Interviewer: The binder covers a mostly loop-built surface, with a little helix and strand, on a DUF4352 domain-containing protein from Mesorhizobium ephedrae.

The target: MAASQPAPLKIVGAGEEVDTGRWRVAATGAGFKPADAKAAGYLDRQNLLFVRLRFTNLSAASSNAYVSVASLDLPADGLEAPTYLLARDGAMVFDLHPDMPEDVVAAWKWPEGRAVPQTLRVTFAGQLYKRRDNLYGAPGWFPADPAAAVDLPVKTVAAQ

The starting 93-residue minibinder: MSREENRELFRRLLSGVEVASEEEMEAFFSKLSERRQRFLLRQIEKHLAAAGEDLPETKEKLMYALQQAYGYGSDLSDEAFEEEVEKQIKRYL

Predicted structure:
Amino acid sequence: MAASQPAPLKIVGAGEEVDTGRWRVAATGAGFKPADAKAAGYLDRQNLLFVRLRFTNLSAASSNAYVSVASLDLPADGLEAPTYLLARDGAMVFDLHPDMPEDVVAAWKWPEGRAVPQTLRVTFAGQLYKRRDNLYGAPGWFPADPAAAVDLPVKTVAAQ
Amino acid sequence: MSREENRELFRRLLSGVEVASEEEMEAFFSKLSERRQRFLLRQIEKHLAAAGEDLPETKEKLMYALQQAYGYGSDLSDEAFEEEVEKQIKRYL
Repeated sequence: MAASQPAPLKIVGAGEEVDTGRWRVAATGAGFKPADAKAAGYLDRQNLLFVRLRFTNLSAASSNAYVSVASLDLPADGLEAPTYLLARDGAMVFDLHPDMPEDVVAAWKWPEGRAVPQTLRVTFAGQLYKRRDNLYGAPGWFPADPAAAVDLPVKTVAAQ
Repeated sequence: MSREENRELFRRLLSGVEVASEEEMEAFFSKLSERRQRFLLRQIEKHLAAAGEDLPETKEKLMYALQQAYGYGSDLSDEAFEEEVEKQIKRYL
């Protein structure tokens, strides 16, 4: 009987939906916005690497825990967490409601002087619901192994 | 200070924010424990006072920071959540 081993990382296509446990997610595109192209508020005048995502909340409660799902598979030096905006109007994303798909943009401030990749891998974290916490027995959502990754071409947005 | 008083102060301090509706801000704040509400209010008061001019931009940045901190830290201990709030505020301001 073979020893238990970590599952190989599943690679999915652009737009292909992945069930991460708490969220159904798809990444539909990636791009780079130079600082002189327009963006919403705080993000204006910033170099941004961004990923367009579709999230569906698979849990029974409204939540913003989608912020922990997508990460970039590249060196983290100089990168902070992304800011999430609704794709349709650039408004700030708050909670997403159960069973209601939403298109969002995750935007990372891109460090000055760092080369922009031609292809970007995005990894989707898994989340596991546990009926008990070992310490207190409380139910909740906990991190799990990555559910999948997707490779996306990076398209540069024209300057304004 | 009661939860009702905390809610009213939050609404007053961040009045005029455009990136979120009043309903969204209310729902966000009401999910927090009383301890976390008080901590957020102290942080908001501190940074609005330190901004010099009371700028709409500072309010917008604070709202971004608090939403991000909630996303990353809501399920953590109170101390870790408070650290996440300070981290996100520093990032945005």

What kind of evidence is there?

Designer: Every structure and effect on binding here is a computational prediction, not a measurement.

Interviewer: Binder Asp75 has no steady contact, while Tyr92 rests on target Tyr42 and hydrogen-bonds to Thr83. Do Asp75Gln and Tyr92Met weaken the interaction?

Designer: No, the predicted interaction tightens, and this becomes the template, the design to build on. Gln75 stays clear; Met92 keeps only the Tyr42 contact. The hydrogen bond seems dispensable, though neither mutation can be credited alone.

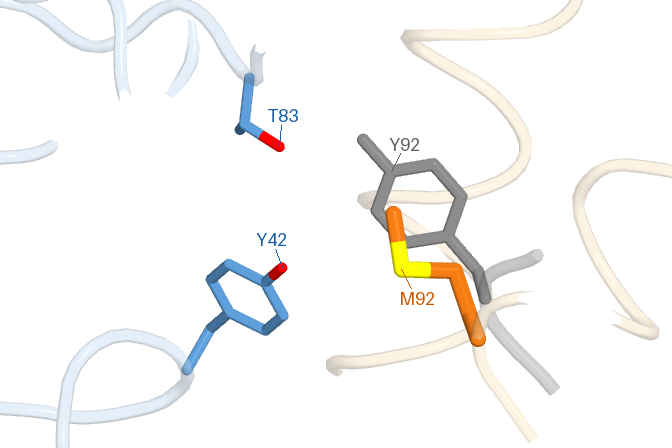
Tyr92Met beside target Tyr42 and Thr83, with the old side chain gray, the new orange and target residues blue. Each close-up shows one of several predicted models, with close polar atoms joined by dashes; a bond that most other predictions lack is treated as absent in the text.

Interviewer: Gln68Arg and Tyr70Met replace hydrogen-bond partners of target Pro82 and Thr83, and of Asn64 and Asp95, respectively. Variant and template bind about equally: true or false?

Designer: False; the variant is predicted to bind worse, and the template stays. No reliable pose emerges. Arginine may be too long, or the tyrosine's polar ring may be missed.

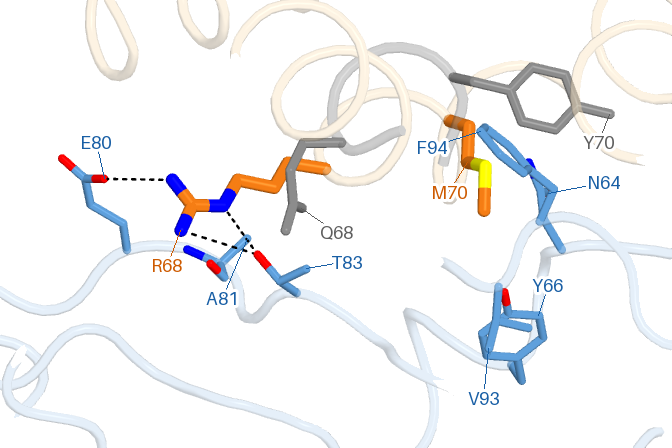
Gln68Arg and Tyr70Met near target Asn64, Thr83 and Phe94.

Interviewer: Binder Gln67 bonds to the backbone of target Tyr84 and Val93 and lies against Met92 and Phe94. Binder Met92 touches target Tyr42. How does binding shift, if at all, with Gln67Asn and Met92Ile?

Designer: Sharply upward in the prediction, giving a new template. The binder repositions, with Asn67 touching target Phe94 and bonding to Asn64 and Asp95, while Ile92 only grazes the surface. The shorter amide may permit better seating.

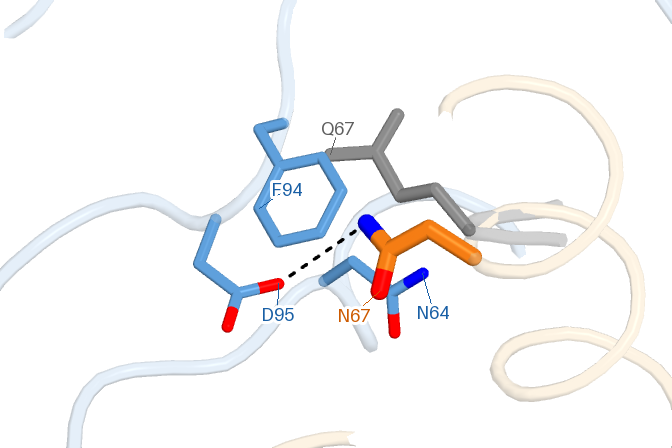
Gln67Asn near target Asn64, Phe94 and Asp95, with the old binder overlaid on the new pose.

Interviewer: Binder Ala20 touches target Phe94, Glu60 brushes Met92, and Arg91 lies along Glu80 with hydrogen bonds to Ala81, Pro82, Thr83 and Lys109. Do Ala20Leu, Glu60Lys and Arg91Gly improve or worsen binding?

Designer: They greatly worsen predicted binding, so none is kept. Leu20 retains target Phe94 and Lys60 meets Met92, but Gly91 hardly reaches anything. Losing arginine's bonds is a likely cost, and glycine may also loosen the helix.

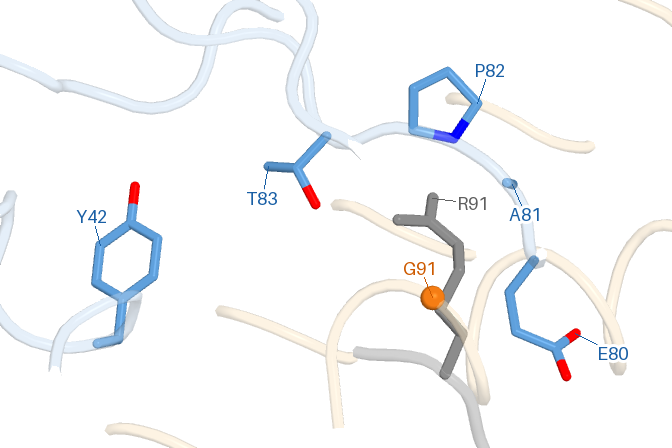
Arg91Gly near target Glu80, Ala81, Pro82 and Thr83.

Interviewer: Binder Asn67 holds target Asn64, Phe94 and Asp95, Gln68 now only skims the surface, and Tyr72 covers Val67 and Ala81. True or false: with Asn67His, Gln68Arg and Tyr72Phe, the variant binds less tightly.

Designer: True, much less tightly by prediction; the template stands. The pose is too uncertain to read contacts from, though larger side chains at 67 and 68 could crowd the interface.

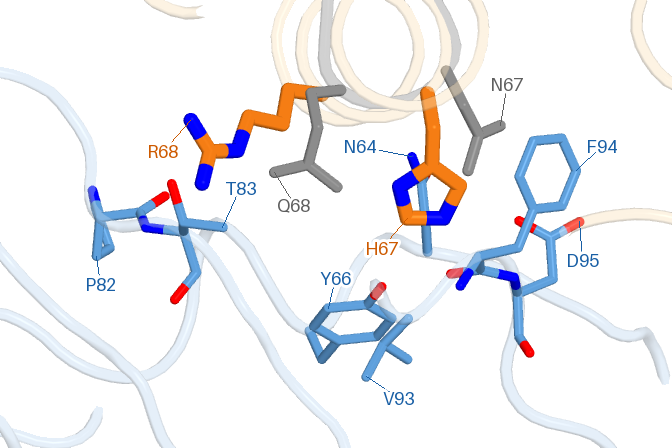
Asn67His and Gln68Arg near target Asn64, Pro82 and Phe94, overlaid on the earlier pose.

Interviewer: Binder Glu26 and Phe28 lack steady contacts, and Gly71 skims target Asn64, Val67 and Ser68. With Glu26Asp, Phe28Met and Gly71Asn, would binding get stronger?

Designer: Yes, it is expected to, and this is the new template. The pose moves: Met28 reaches target Phe94, and Asn71 touches Val67 and bonds to the Val93 backbone. Asp26 stays clear. The gain plausibly comes from covering an aromatic ring and satisfying a backbone group.

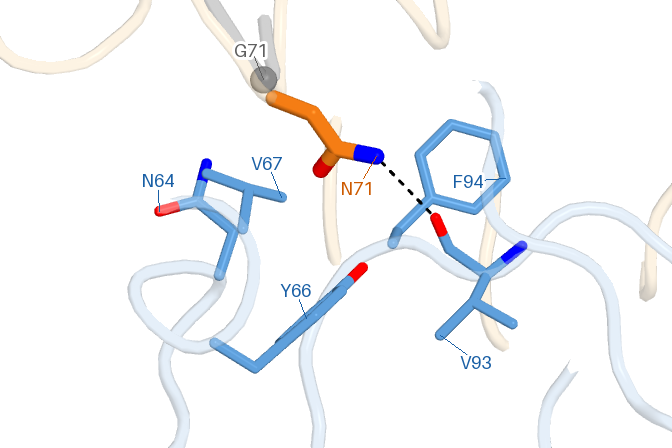
Gly71Asn near target Val67 and Val93, with the old binder overlaid on the new pose.

Interviewer: Binder Tyr64 nestles against target Tyr42, Leu43 and Met92, and Arg91 against Glu80. Do Tyr64Leu and Arg91Val weaken the interaction?

Designer: Yes, the modelled interaction weakens, and both are dropped. Leu64 trades target Leu43 for Thr83, and Val91 loses contact. Both may be too small for their sites.

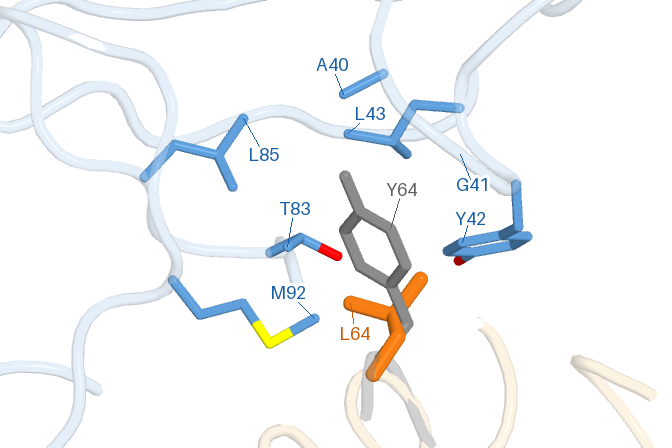
Tyr64Leu near target Tyr42, Leu43, Thr83 and Met92.

Interviewer: Binder Lys31 forms a salt bridge with target Asp95 and bonds to the Ser62 backbone, Gln75 brushes Asn64, and Ile92 touches Tyr42. With Lys31Asn, Gln75Tyr and Ile92Leu, binding stays about equal: true or false?

Designer: False; computed binding is far worse, so the template holds. Tyr75 gains hydrogen bonds to target Ser63 and Asn64, and Leu92 keeps Tyr42, but Asn31 has only a hydrogen bond to Asp95. The lost charge pair may outweigh the additions.

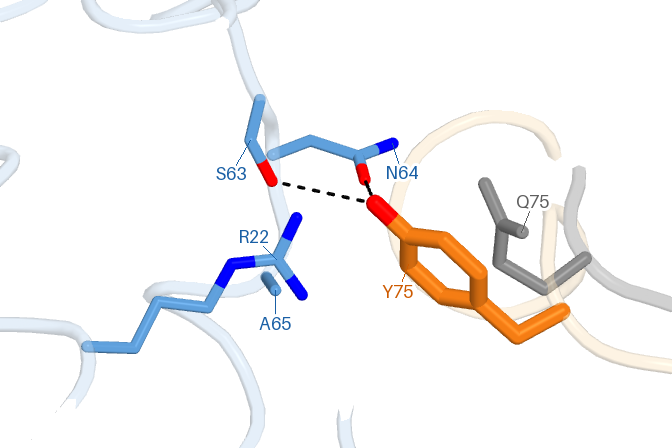
Gln75Tyr near target Ser63, Asn64 and Ala65.

Interviewer: Binder Asp26 is off the interface, Gln68 now bonds to target Ala81 and Thr83, and Asn71 to Val93. Which way, if any, do Asp26Glu, Gln68His and Asn71Phe move binding?

Designer: Steeply downward in the prediction, and they are discarded. No dependable pose is found. Rings may fit poorly where amides made hydrogen bonds.

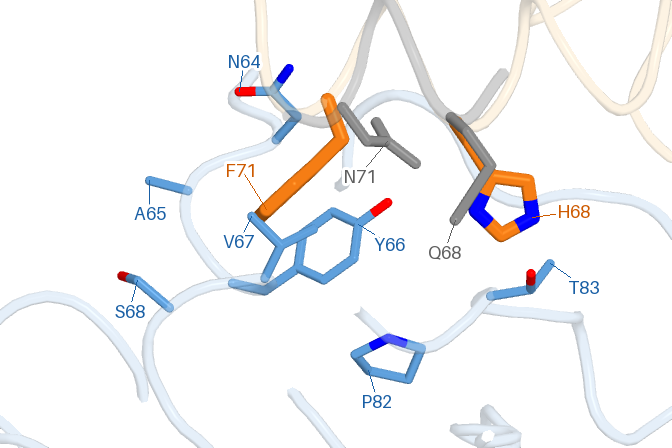
Asn71Phe and Gln68His near target Val67, Pro82 and Thr83, overlaid on the earlier pose.

Interviewer: Binder Met63 lies on target Met92 and Phe94. Tyr72 covers target Val67 and Ala81 and bonds to the Pro82 backbone. Do Met63Phe and Tyr72Phe help or hurt?

Designer: They hurt predicted binding badly; the template is unchanged. Phe63 only grazes target Met92, and Phe72 keeps its packing without the hydrogen bond. Methionine's flexibility and tyrosine's hydroxyl may both matter.

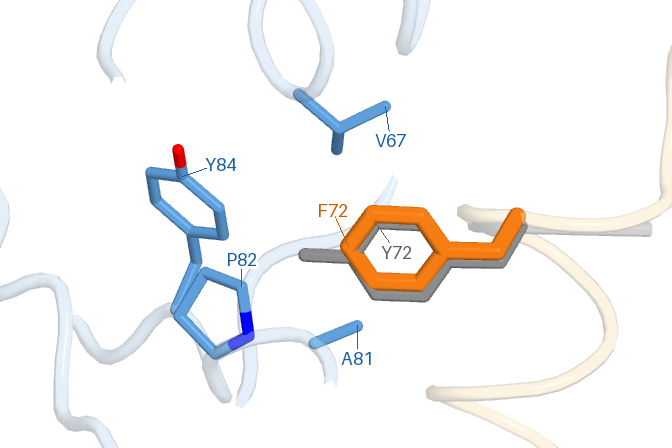
Tyr72Phe near target Val67, Ala81 and Pro82.

Interviewer: Lys31Asn and Arg91Ile replace the binder's partners for target Ser62, Asp95 and Glu80. True or false: this variant binds less tightly.

Designer: True, as modelled, so neither carries forward. Asn31 again lacks the salt bridge, and Ile91 scarcely reaches target Glu80. Long, positive side chains probably suit these acidic spots.

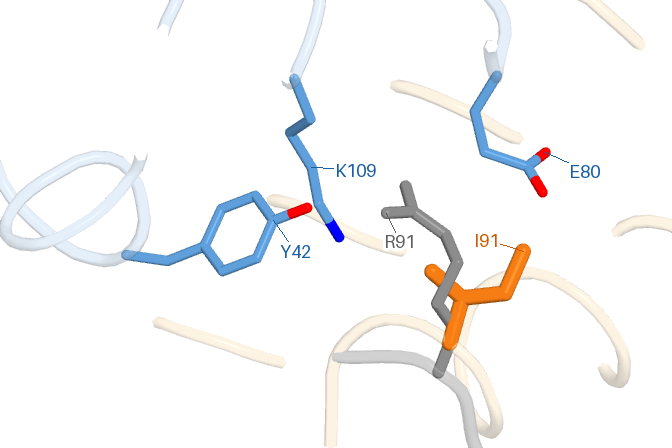
Arg91Ile near target Tyr42, Glu80 and Lys109.

Interviewer: Binder Glu24 hydrogen-bonds to target His97, and Asn71 to the Val93 backbone. Would Glu24Leu and Asn71Met strengthen binding?

Designer: No, it is predicted to weaken greatly, leaving the template in place. Leu24 meets target Phe94, and Met71 spreads over Asn64, Tyr66, Val67 and Phe94. Both hydrogen bonds vanish, as does binder Val19's backbone pairing with target Met92. Extra nonpolar contact apparently cannot compensate.

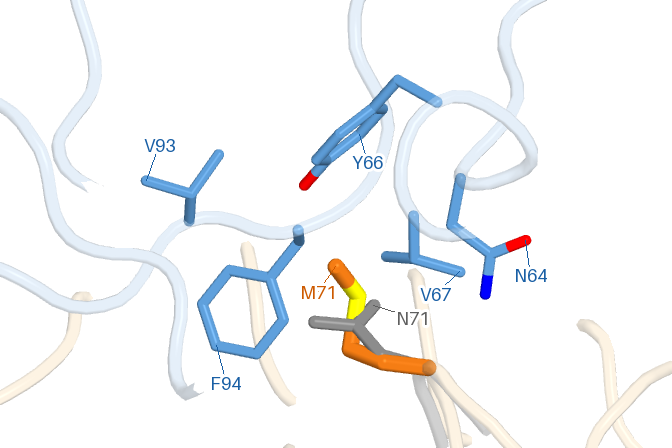
Asn71Met near target Asn64, Tyr66, Val67, Val93 and Phe94.

Interviewer: Binder Tyr64 sits against target Tyr42, Leu43 and Met92, and Tyr70 against Asn64, Phe94 and Asp95. Do Tyr64Gln and Tyr70Met weaken the interaction?

Designer: Yes, severely in the prediction, and neither is kept. The binder has no trustworthy placement, perhaps because two broad aromatic supports go at once.

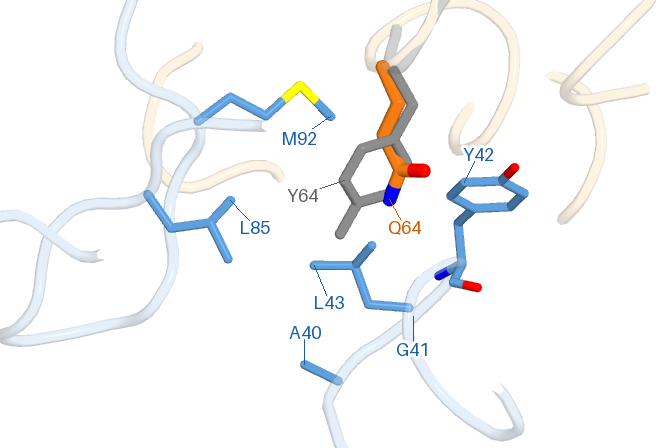
Tyr64Gln near target Tyr42, Leu43 and Met92, overlaid on the earlier pose.

Interviewer: Binder Val19 pairs backbones with target Met92, Glu24 bonds to His97, and Asn67 now bonds to Val93 beside Met92 and Phe94. Val19Pro, Glu24Ala and Asn67Lys leave binding about equal: true or false?

Designer: False; expected binding is far worse, and the template remains. Lys67 reaches further, to target Thr83 and Tyr84, but Ala24 swaps His97 for Phe94, and Pro19 loses contact. Proline has no backbone NH, which could explain the broken pairing.

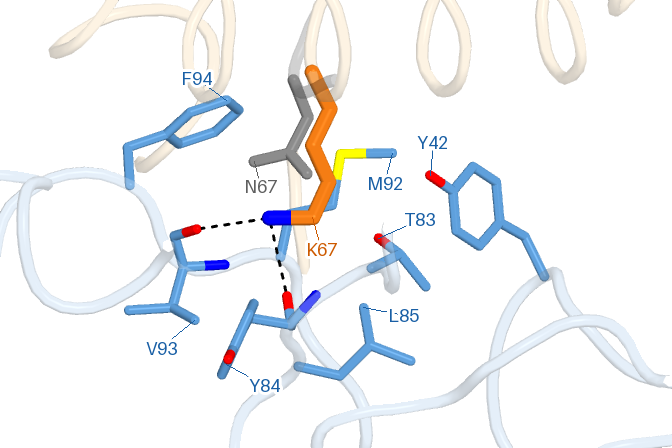
Asn67Lys near target Thr83, Tyr84, Met92, Val93 and Phe94.

Interviewer: Binder Tyr70 bonds to target Asn64 and Asp95, and Tyr72 to the Pro82 backbone. How, if at all, does binding shift with Tyr70His and Tyr72Phe?

Designer: Downward, by prediction, so both are left out. His70 keeps similar partners, while Phe72 cannot bond to target Pro82. Every variant with Tyr72Phe fares worse, implicating the hydroxyl, although that mutation never appears alone.

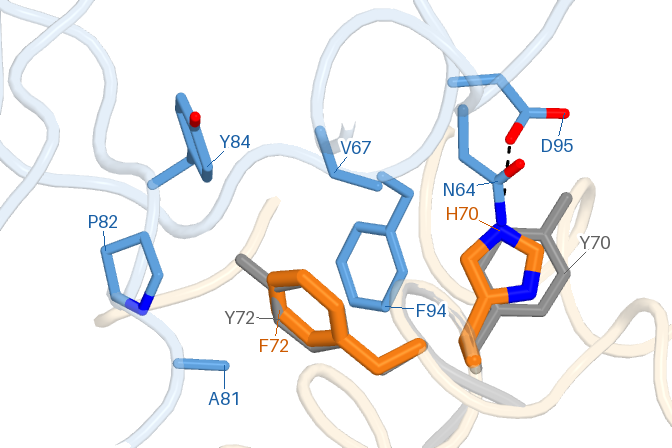
Tyr70His and Tyr72Phe near target Asn64, Pro82 and Asp95.

Interviewer: Which design is best overall?

Designer: The one carrying Glu26Asp, Phe28Met, Gln67Asn, Gly71Asn, Asp75Gln and Tyr92Ile, with a confidently modelled interface and far better predicted binding than the start.

Its sequence: MSREENRELFRRLLSGVEVASEEEMDAMFSKLSERRQRFLLRQIEKHLAAAGEDLPETKEKLMYALNQAYNYGSQLSDEAFEEEVEKQIKRIL

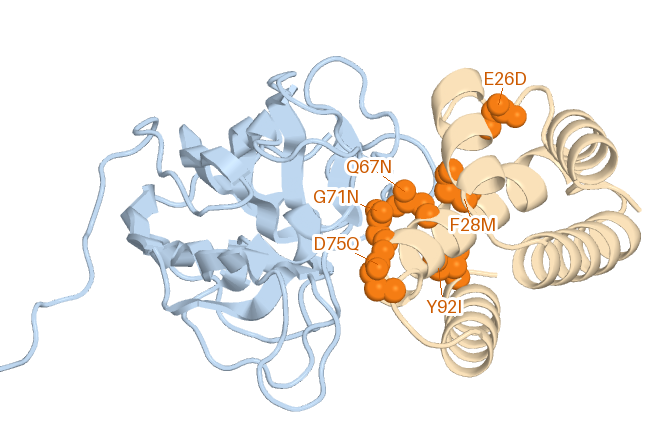
The final complex, target pale blue and binder pale orange, with side chains differing from the start as orange spheres.

Interviewer: What does this target want from a binder?

Designer: Mutations come in groups, so individual roles are inferred. The predictions favor methionines at binder positions 28 and 63 against target Phe94, and Tyr64 against target Tyr42, Leu43 and Met92. They favor amides at binder 67, 68 and 71 and tyrosines at 70 and 72, offering hydrogen bonds, often to the target's backbone. Around these, binder Lys31 and Arg91 meet target Asp95 and Glu80, binder Glu24 meets His97, and binder Val19 pairs with target Met92.

They disfavor bulkier replacements for those amides, proline at 19, removing the positive charges, and trading these hydrogen bonds for nonpolar packing.